A glutamate in a loop just beyond a helix stands out on this target, an Hpt domain-containing protein from Arthrobacter: three arginines of the starting nanobody converge on it.

Target: MSATHSPAASAGRATEPVRRCTGTSAEAEHRRPAHGEHQVTAPLDHPEPQLISLDKLRGLIEQVGTESCRQFVSRFVSMWDGRVTRLHHAVQERDFDAAMDVVLSIKISSHMAGAERLSALGEAAQGLVVRRDVRGLEDMLAAVRACGIETMAYLNEPDLFPAA

Starting nanobody: EVQLQESGGGLVQAGGSLRLSCAASGSTFSILRAGWYRQAPGKQREVVAVISSSGTTNYVDSVKGRFTISRDNAKNTVYLQMNSLKPEDTAVYYCNVRTSSSGRESEWGKGTLVTVSS

Predicted complex (target, then binder):
Amino acid sequence: MSATHSPAASAGRATEPVRRCTGTSAEAEHRRPAHGEHQVTAPLDHPEPQLISLDKLRGLIEQVGTESCRQFVSRFVSMWDGRVTRLHHAVQERDFDAAMDVVLSIKISSHMAGAERLSALGEAAQGLVVRRDVRGLEDMLAAVRACGIETMAYLNEPDLFPAA
Amino acid sequence: EVQLQESGGGLVQAGGSLRLSCAASGSTFSILRAGWYRQAPGKQREVVAVISSSGTTNYVDSVKGRFTISRDNAKNTVYLQMNSLKPEDTAVYYCNVRTSSSGRESEWGKGTLVTVSS
Repeated sequence: MSATHSPAASAGRATEPVRRCTGTSAEAEHRRPAHGEHQVTAPLDHPEPQLISLDKLRGLIEQVGTESCRQFVSRFVSMWDGRVTRLHHAVQERDFDAAMDVVLSIKISSHMAGAERLSALGEAAQGLVVRRDVRGLEDMLAAVRACGIETMAYLNEPDLFPAA
Repeated sequence: EVQLQESGGGLVQAGGSLRLSCAASGSTFSILRAGWYRQAPGKQREVVAVISSSGTTNYVDSVKGRFTISRDNAKNTVYLQMNSLKPEDTAVYYCNVRTSSSGRESEWGKGTLVTVSS
């Protein structure tokens, strides 16, 4: 019952979308990279958010400028280990208020940085905190750590932003 | 176009070791970022290890201390040394490589099967 209010793409229940991502996904189909879907989707068994949306980063650059966006992303990367550590400790201590603060910060800051997959994990973790689901949060922490490894490697590359 | 070929997979007993190789070939390029991923039957593909353009390595917790990612830029090859293998490590292992000729997108290898028997 709780899963029915997920941001799942489909109203129908015939074939459940694997990740239940909230969806303006139709617009993404017009903006696929030149390398195509084979490199992103072929090795994976199910649809899920992209690791990084370069369109979101470009949008942030348009709003705040390249240097401000670079600084935001740099801080996002540098704070990541601390955020994961804080989430781990909050779950260990069953401190759901602290856990909520951390998962909201993960969800929001990841979304702003274009880290769509990590943001979706933050949203899923938020639901688990509301339900006080400690076992689910322990499993989600592993997924968050793994996704963070990929995300931070991508965001740390020196050519992420155009030359100044 | 860069092409990737994994090798080194096979059947090994629990506690054993394997070394996977991912050789990159094609036009002139350099390797910027590389990673190893694995997919067990019926499961999502998961990251195992990544090595950045600066050489910094990161591992998922389940393989830390047992697996080592490295690269040899002269041979355009990425390695995964896998020690103390467990049945849970059984999967198809894929390399994923970003090169100077691939823009921001990375290329996937075809995969090599690793089976760890108990």

All structures and outcomes here are computed, and none is confirmed by experiment. Numbering runs sequentially along each chain, without an antibody scheme.

That glutamate, Glu157, pairs with binder Arg33, Arg98 and Arg104. Along the target's helix, Ala146, Ile149 and Ala153 meet binder valines. Each round alters the working design, the best so far.

## Round 1

Binder Asn58 in CDR2 rests against target Ile149, Tyr59 only grazes it, and Gly103 in CDR3 has no lasting contact. What does N58R/Y59S/G103K do?

Predicted affinity increases, and all three substitutions enter the working design. Arg58 forms a salt bridge with target Asp81 and lies against Ile149 and Met152. The pose shifts, bringing binder Leu32 to target Pro158 and binder Ser52 to target Asn156. Ser59 and Lys103 add no contacts, so Arg58 is a plausible contributor, though it is not tested alone here.

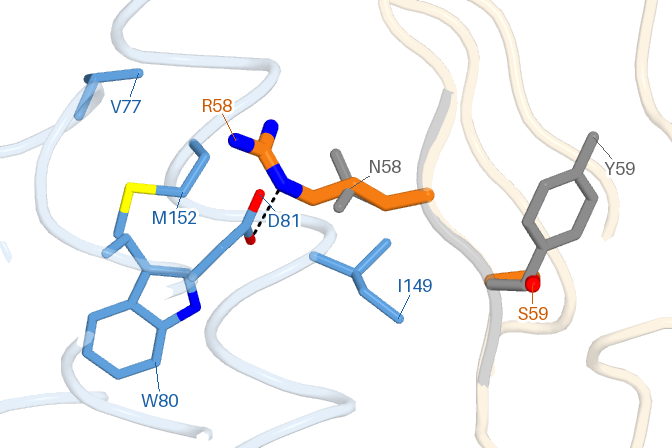
N58R/Y59S, with old side chains overlaid in gray, new ones in orange, and target residues including Asp81, Ile149 and Met152 in blue. Throughout, dashed lines are the polar contacts of just the one model drawn; the description keeps to bonds found in a majority of the models.

## Round 2

In CDR2, binder Ser52 touches and hydrogen-bonds to target Asn156. How does S52N fare?

Predicted affinity is about the same, and serine stays. Asn52 still touches Asn156, but the hydrogen bonds to it from binder positions 52 and 54 disappear. The contacts do not explain why this costs so little.

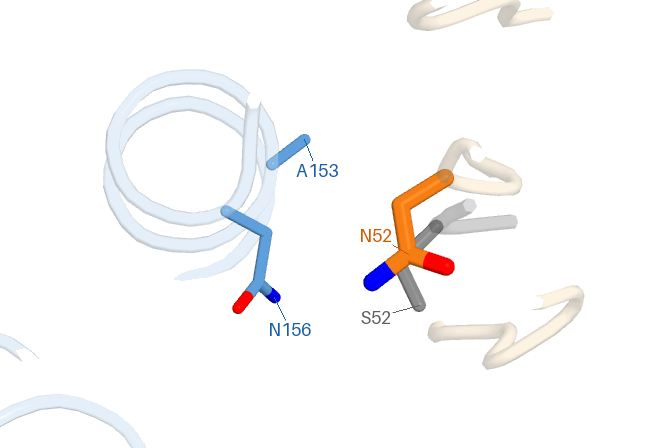
S52N beside target Ala153 and Asn156.

## Round 3

Binder Arg33 in CDR1 pairs with target Glu157, Arg58 with Asp81, and Arg104 in CDR3 with Glu157 and Asp159. What follows from R33F/R58S/R104G?

The variant is a far poorer predicted binder and cannot be placed reliably on the target. Removing three positive charges facing acidic residues probably contributes, but their shares cannot be separated.

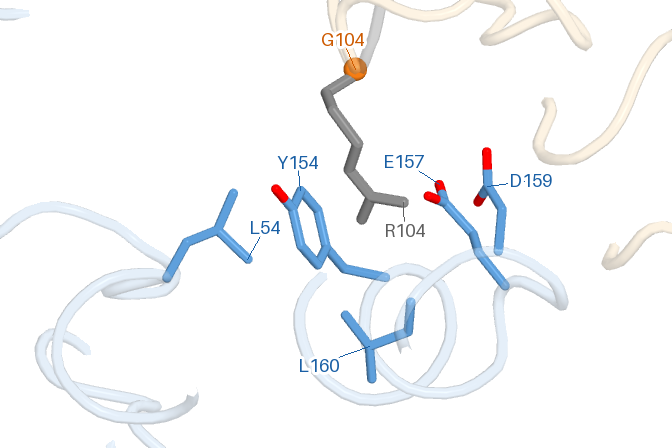
R104G, overlaid on the earlier pose, near target Tyr154, Glu157 and Asp159.

## Round 4

Besides its salt bridges, binder Arg104 leans on and hydrogen-bonds to target Tyr154. What does R104G do alone?

Predicted affinity decreases. The pose shifts, and Gly104 makes no persistent contact. Without a side chain, it presumably can neither reach the tyrosine nor complement the acidic loop.

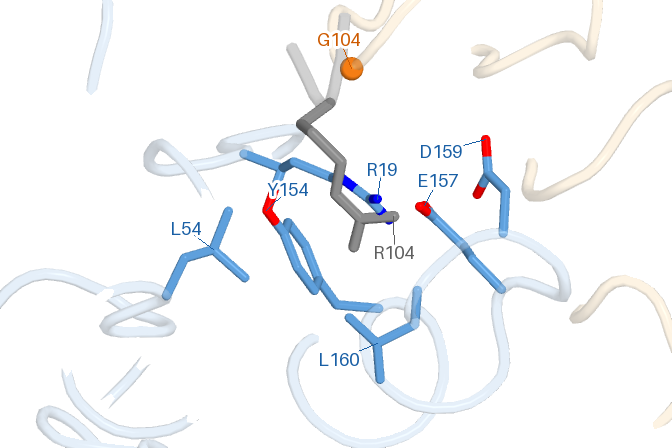
R104G with target Leu54, Tyr154, Glu157 and Asp159.

## Round 5

Binder Leu32 in CDR1 and Ser53 in CDR2 touch target Pro158, Ser53 hydrogen-bonds to the target's Asn156 backbone, and Arg58 pairs with target Asp81. Where does L32M/S53T/R58D lead?

Predicted affinity holds roughly level, and the working design stands. Met32 and Thr53 still touch Pro158, though the backbone bond is lost. Asp58 touches target Ile149 but puts a negative charge near Asp81. The shifted pose or the other substitutions may compensate, but the contacts do not show how.

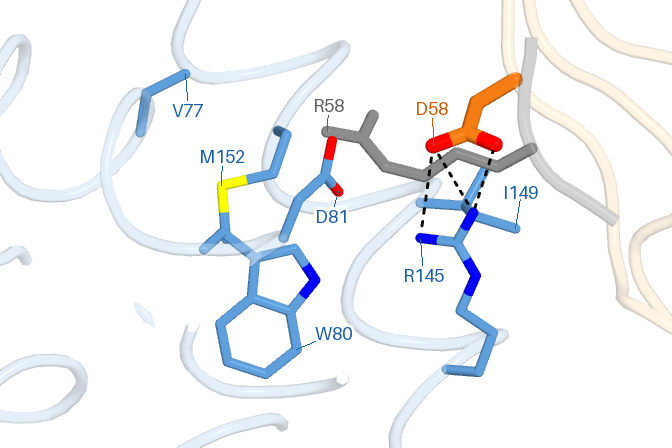
R58D near target Asp81, Ile149 and Met152.

## Round 6

Binder Arg104 engages target Tyr154, Glu157 and Asp159. What happens when R104Y puts an aromatic ring there?

The result is a poorer predicted binder. Tyr104 gives up those partners and settles against target Leu54. Since glycine and tyrosine both fall short, this position probably needs arginine's charge and hydrogen bonding more than bulk.

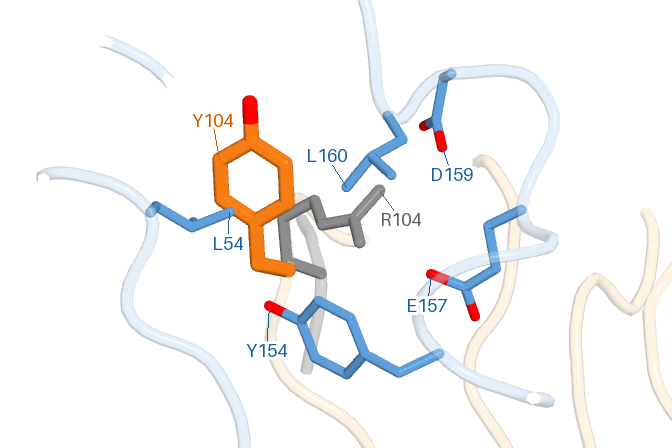
R104Y among target Leu54, Tyr154, Glu157 and Asp159.

## Round 7

Binder Arg33 contacts target Ala153, Tyr154 and Glu157. In CDR2, Val50 meets target Ile149 and Ala153, while Arg58 reaches target Asp81. What is the effect of R33Y/V50M/R58I?

Predicted affinity decreases sharply, and no dependable pose emerges. Two lost salt bridges could be responsible, as could crowding by the longer methionine.

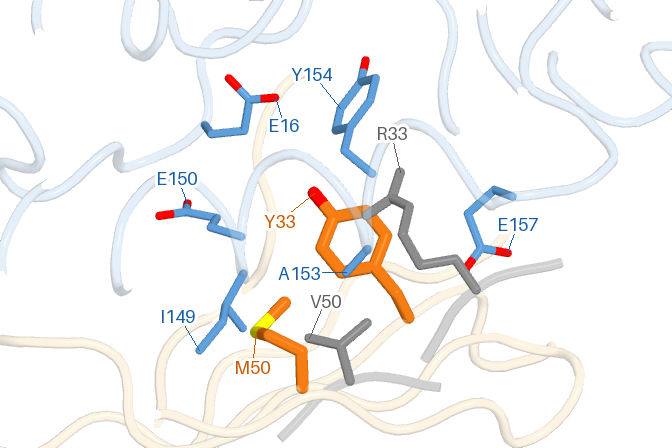
R33Y/V50M near target Ile149, Ala153, Tyr154 and Glu157.

## Round 8

Binder Ser52 still hydrogen-bonds to target Asn156. How does an acidic side chain, S52D, compare?

This is a better predicted binder and becomes the working design. In a shifted pose, Asp52 keeps a hydrogen bond to Asn156 and adds contact with target Ala153. Similarly sized asparagine brings no gain, suggesting that the carboxylate, a strong hydrogen-bond acceptor, makes the difference.

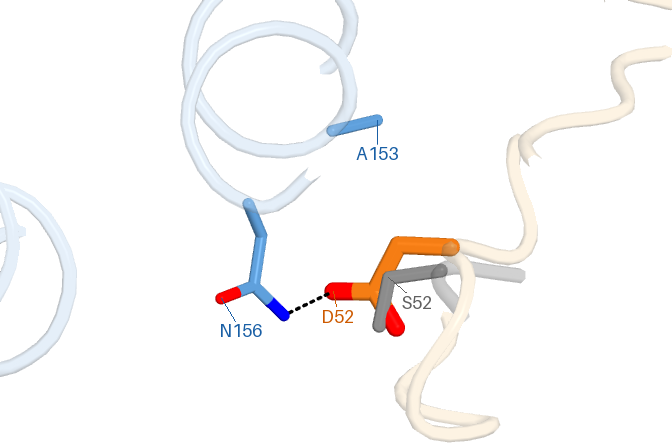
S52D beside target Ala153 and Asn156.

## Round 9

Binder Asp52 bonds to target Asn156, Arg58 to Asp81, and Arg104 to Tyr154 and the acidic loop. What comes of D52L/R58N/R104G?

Predicted affinity decreases steeply, leaving the pose uncertain. R104G is already unfavorable alone, and changing two more polar contacts probably compounds the loss.

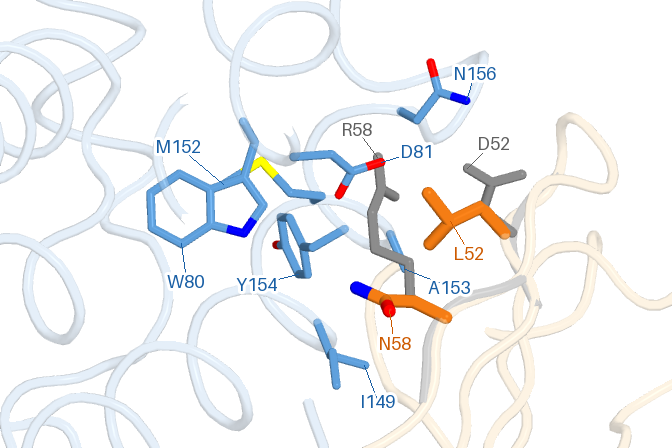
D52L/R58N, overlaid on the earlier pose, near target Asp81, Ile149 and Asn156.

## Round 10

Binder Asp52 sits against target Ala153 and Asn156, Ser59 brushes target Ile149, and Arg98 in CDR3 bridges target Glu157 and Asp159. How does D52R/S59Y/R98Y turn out?

It is a much poorer predicted binder, with no trustworthy placement. Tyrosine cannot replace Arg98's salt bridges, and arginine may be too long for position 52, but neither explanation is tested separately.

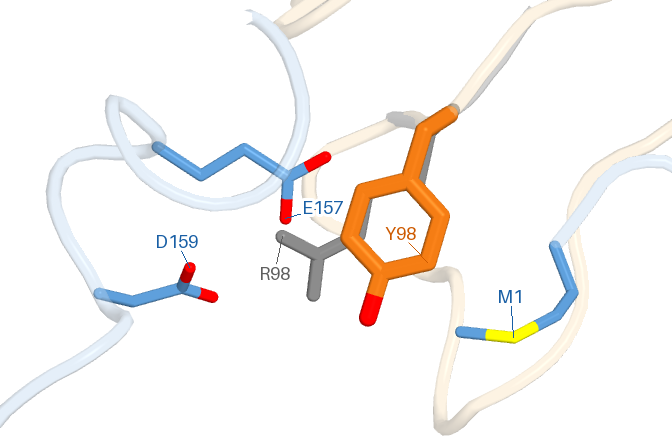
R98Y, overlaid on the earlier pose, near target Glu157 and Asp159.

## Round 11

Binder Arg33 and Arg58 pair with target Glu157 and Asp81 respectively, while Ser59 hardly reaches the target. What does R33A/R58L/S59K change?

Predicted affinity decreases greatly, and the pose is unresolved. The new lysine apparently cannot make up for two arginines, perhaps because a charge must sit near its partner.

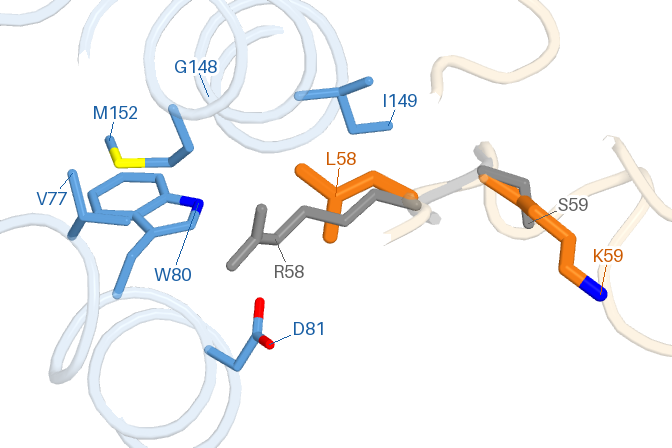
R58L/S59K, overlaid on the earlier pose, near target Asp81, Ile149 and Met152.

## Round 12

Binder Arg58 lies along target Ile149 and Met152 and pairs with Asp81. What happens with R58L by itself?

This single substitution gives a far poorer predicted binder. The nanobody adopts a different pose, where Leu58 touches only Ile149. The missing salt bridge is unlikely to be the whole reason, since aspartate is tolerated alongside other changes in round 5. The position may prefer a polar tip to a purely hydrophobic side chain.

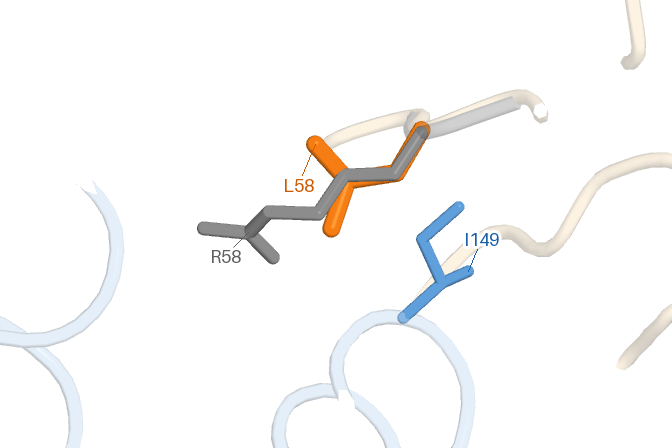
R58L beside target Ile149, with the old binder overlaid on the new pose.

## Round 13

Binder Leu32 touches target Pro158, Arg58 pairs with target Asp81, and Arg104 spans target Tyr154, Glu157, Asp159 and Leu160. How does L32F/R58L/R104H fare?

Predicted affinity decreases markedly, with no reliable pose. R58L could suffice to explain this, and histidine, shorter and mostly neutral, probably replaces Arg104 poorly. The effect of Phe32 remains unknown.

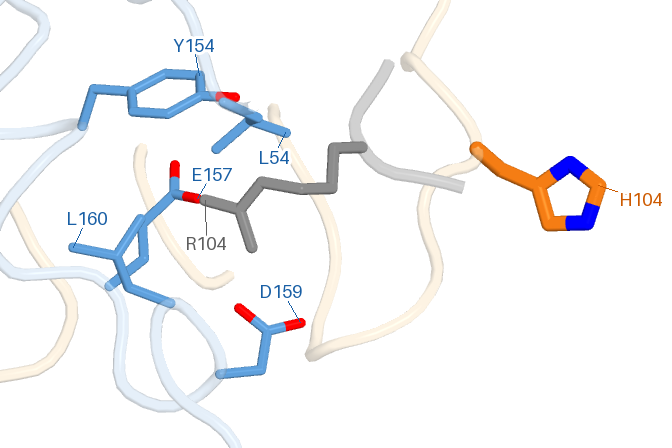
R104H, overlaid on the earlier pose, near target Tyr154, Glu157 and Asp159.

## Round 14

Binder Ser53 bonds to the target's Asn156 backbone, Arg58 to Asp81, and Arg98 to Glu157 and Asp159. What results from S53L/R58L/R98K?

The variant is a much poorer predicted binder whose position on the target is unclear. Leu53 lacks serine's hydroxyl, while Lys98 preserves the charge, but the likely cost of R58L prevents judging either.

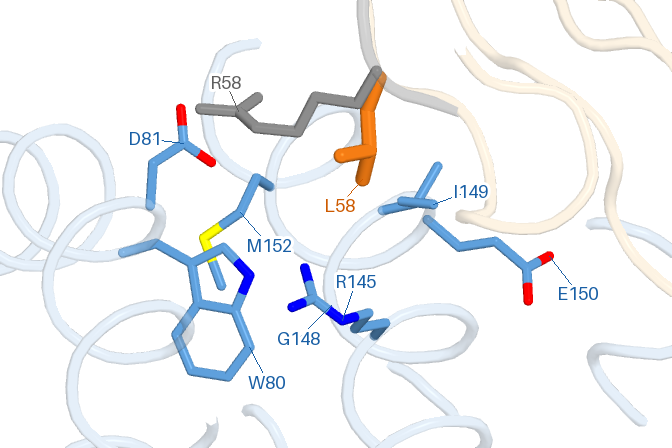
R58L, overlaid on the earlier pose, near target Asp81, Ile149 and Met152.

## Round 15

Binder Asp52 touches target Ala153 and hydrogen-bonds to Asn156. What does D52L do alone?

Predicted affinity decreases, so aspartate stays. Leu52 touches both residues but cannot supply the hydrogen bond. As the pose shifts, binder Ser53 and Ser54 also lose their bonds to Asn156, and Arg58 leaves target Met152. New packing elsewhere, including binder Val50 against target Ala153, apparently cannot replace this polar network.

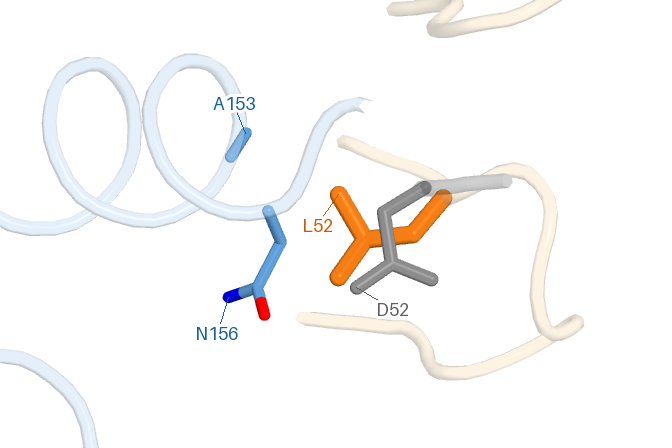
D52L beside target Ala153 and Asn156, with the old binder overlaid on the new pose.

## What the target wants

The best design carries S52D/N58R/Y59S/G103K and is a far better predicted binder than the starting nanobody.

Final sequence: EVQLQESGGGLVQAGGSLRLSCAASGSTFSILRAGWYRQAPGKQREVVAVIDSSGTTRSVDSVKGRFTISRDNAKNTVYLQMNSLKPEDTAVYYCNVRTSSSKRESEWGKGTLVTVSS

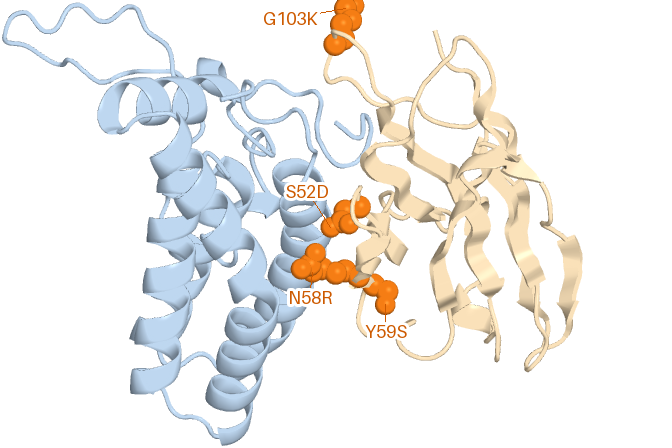
The final complex, with the target pale blue, the binder pale orange and the substituted side chains as orange spheres.

The predictions favor long, positive side chains around target Glu157 and Asp159, supplied by binder Arg33, Arg98 and Arg104, although only Arg104 is tested alone. They also favor arginine at binder position 58, reaching past target Ile149 and Met152 to Asp81, and aspartate at 52, joining binder Ser53 and Ser54 in hydrogen bonds to target Asn156.

Binder Val47, Val50 and Val60 cover the target's helix, while framework Tyr37 and Asp61 bond to target Glu150 and Arg145 respectively. Their individual importance is untested.

The predictions disfavor leucine at binder positions 52 and 58, glycine or tyrosine at 104, and combinations that remove several interface arginines at once.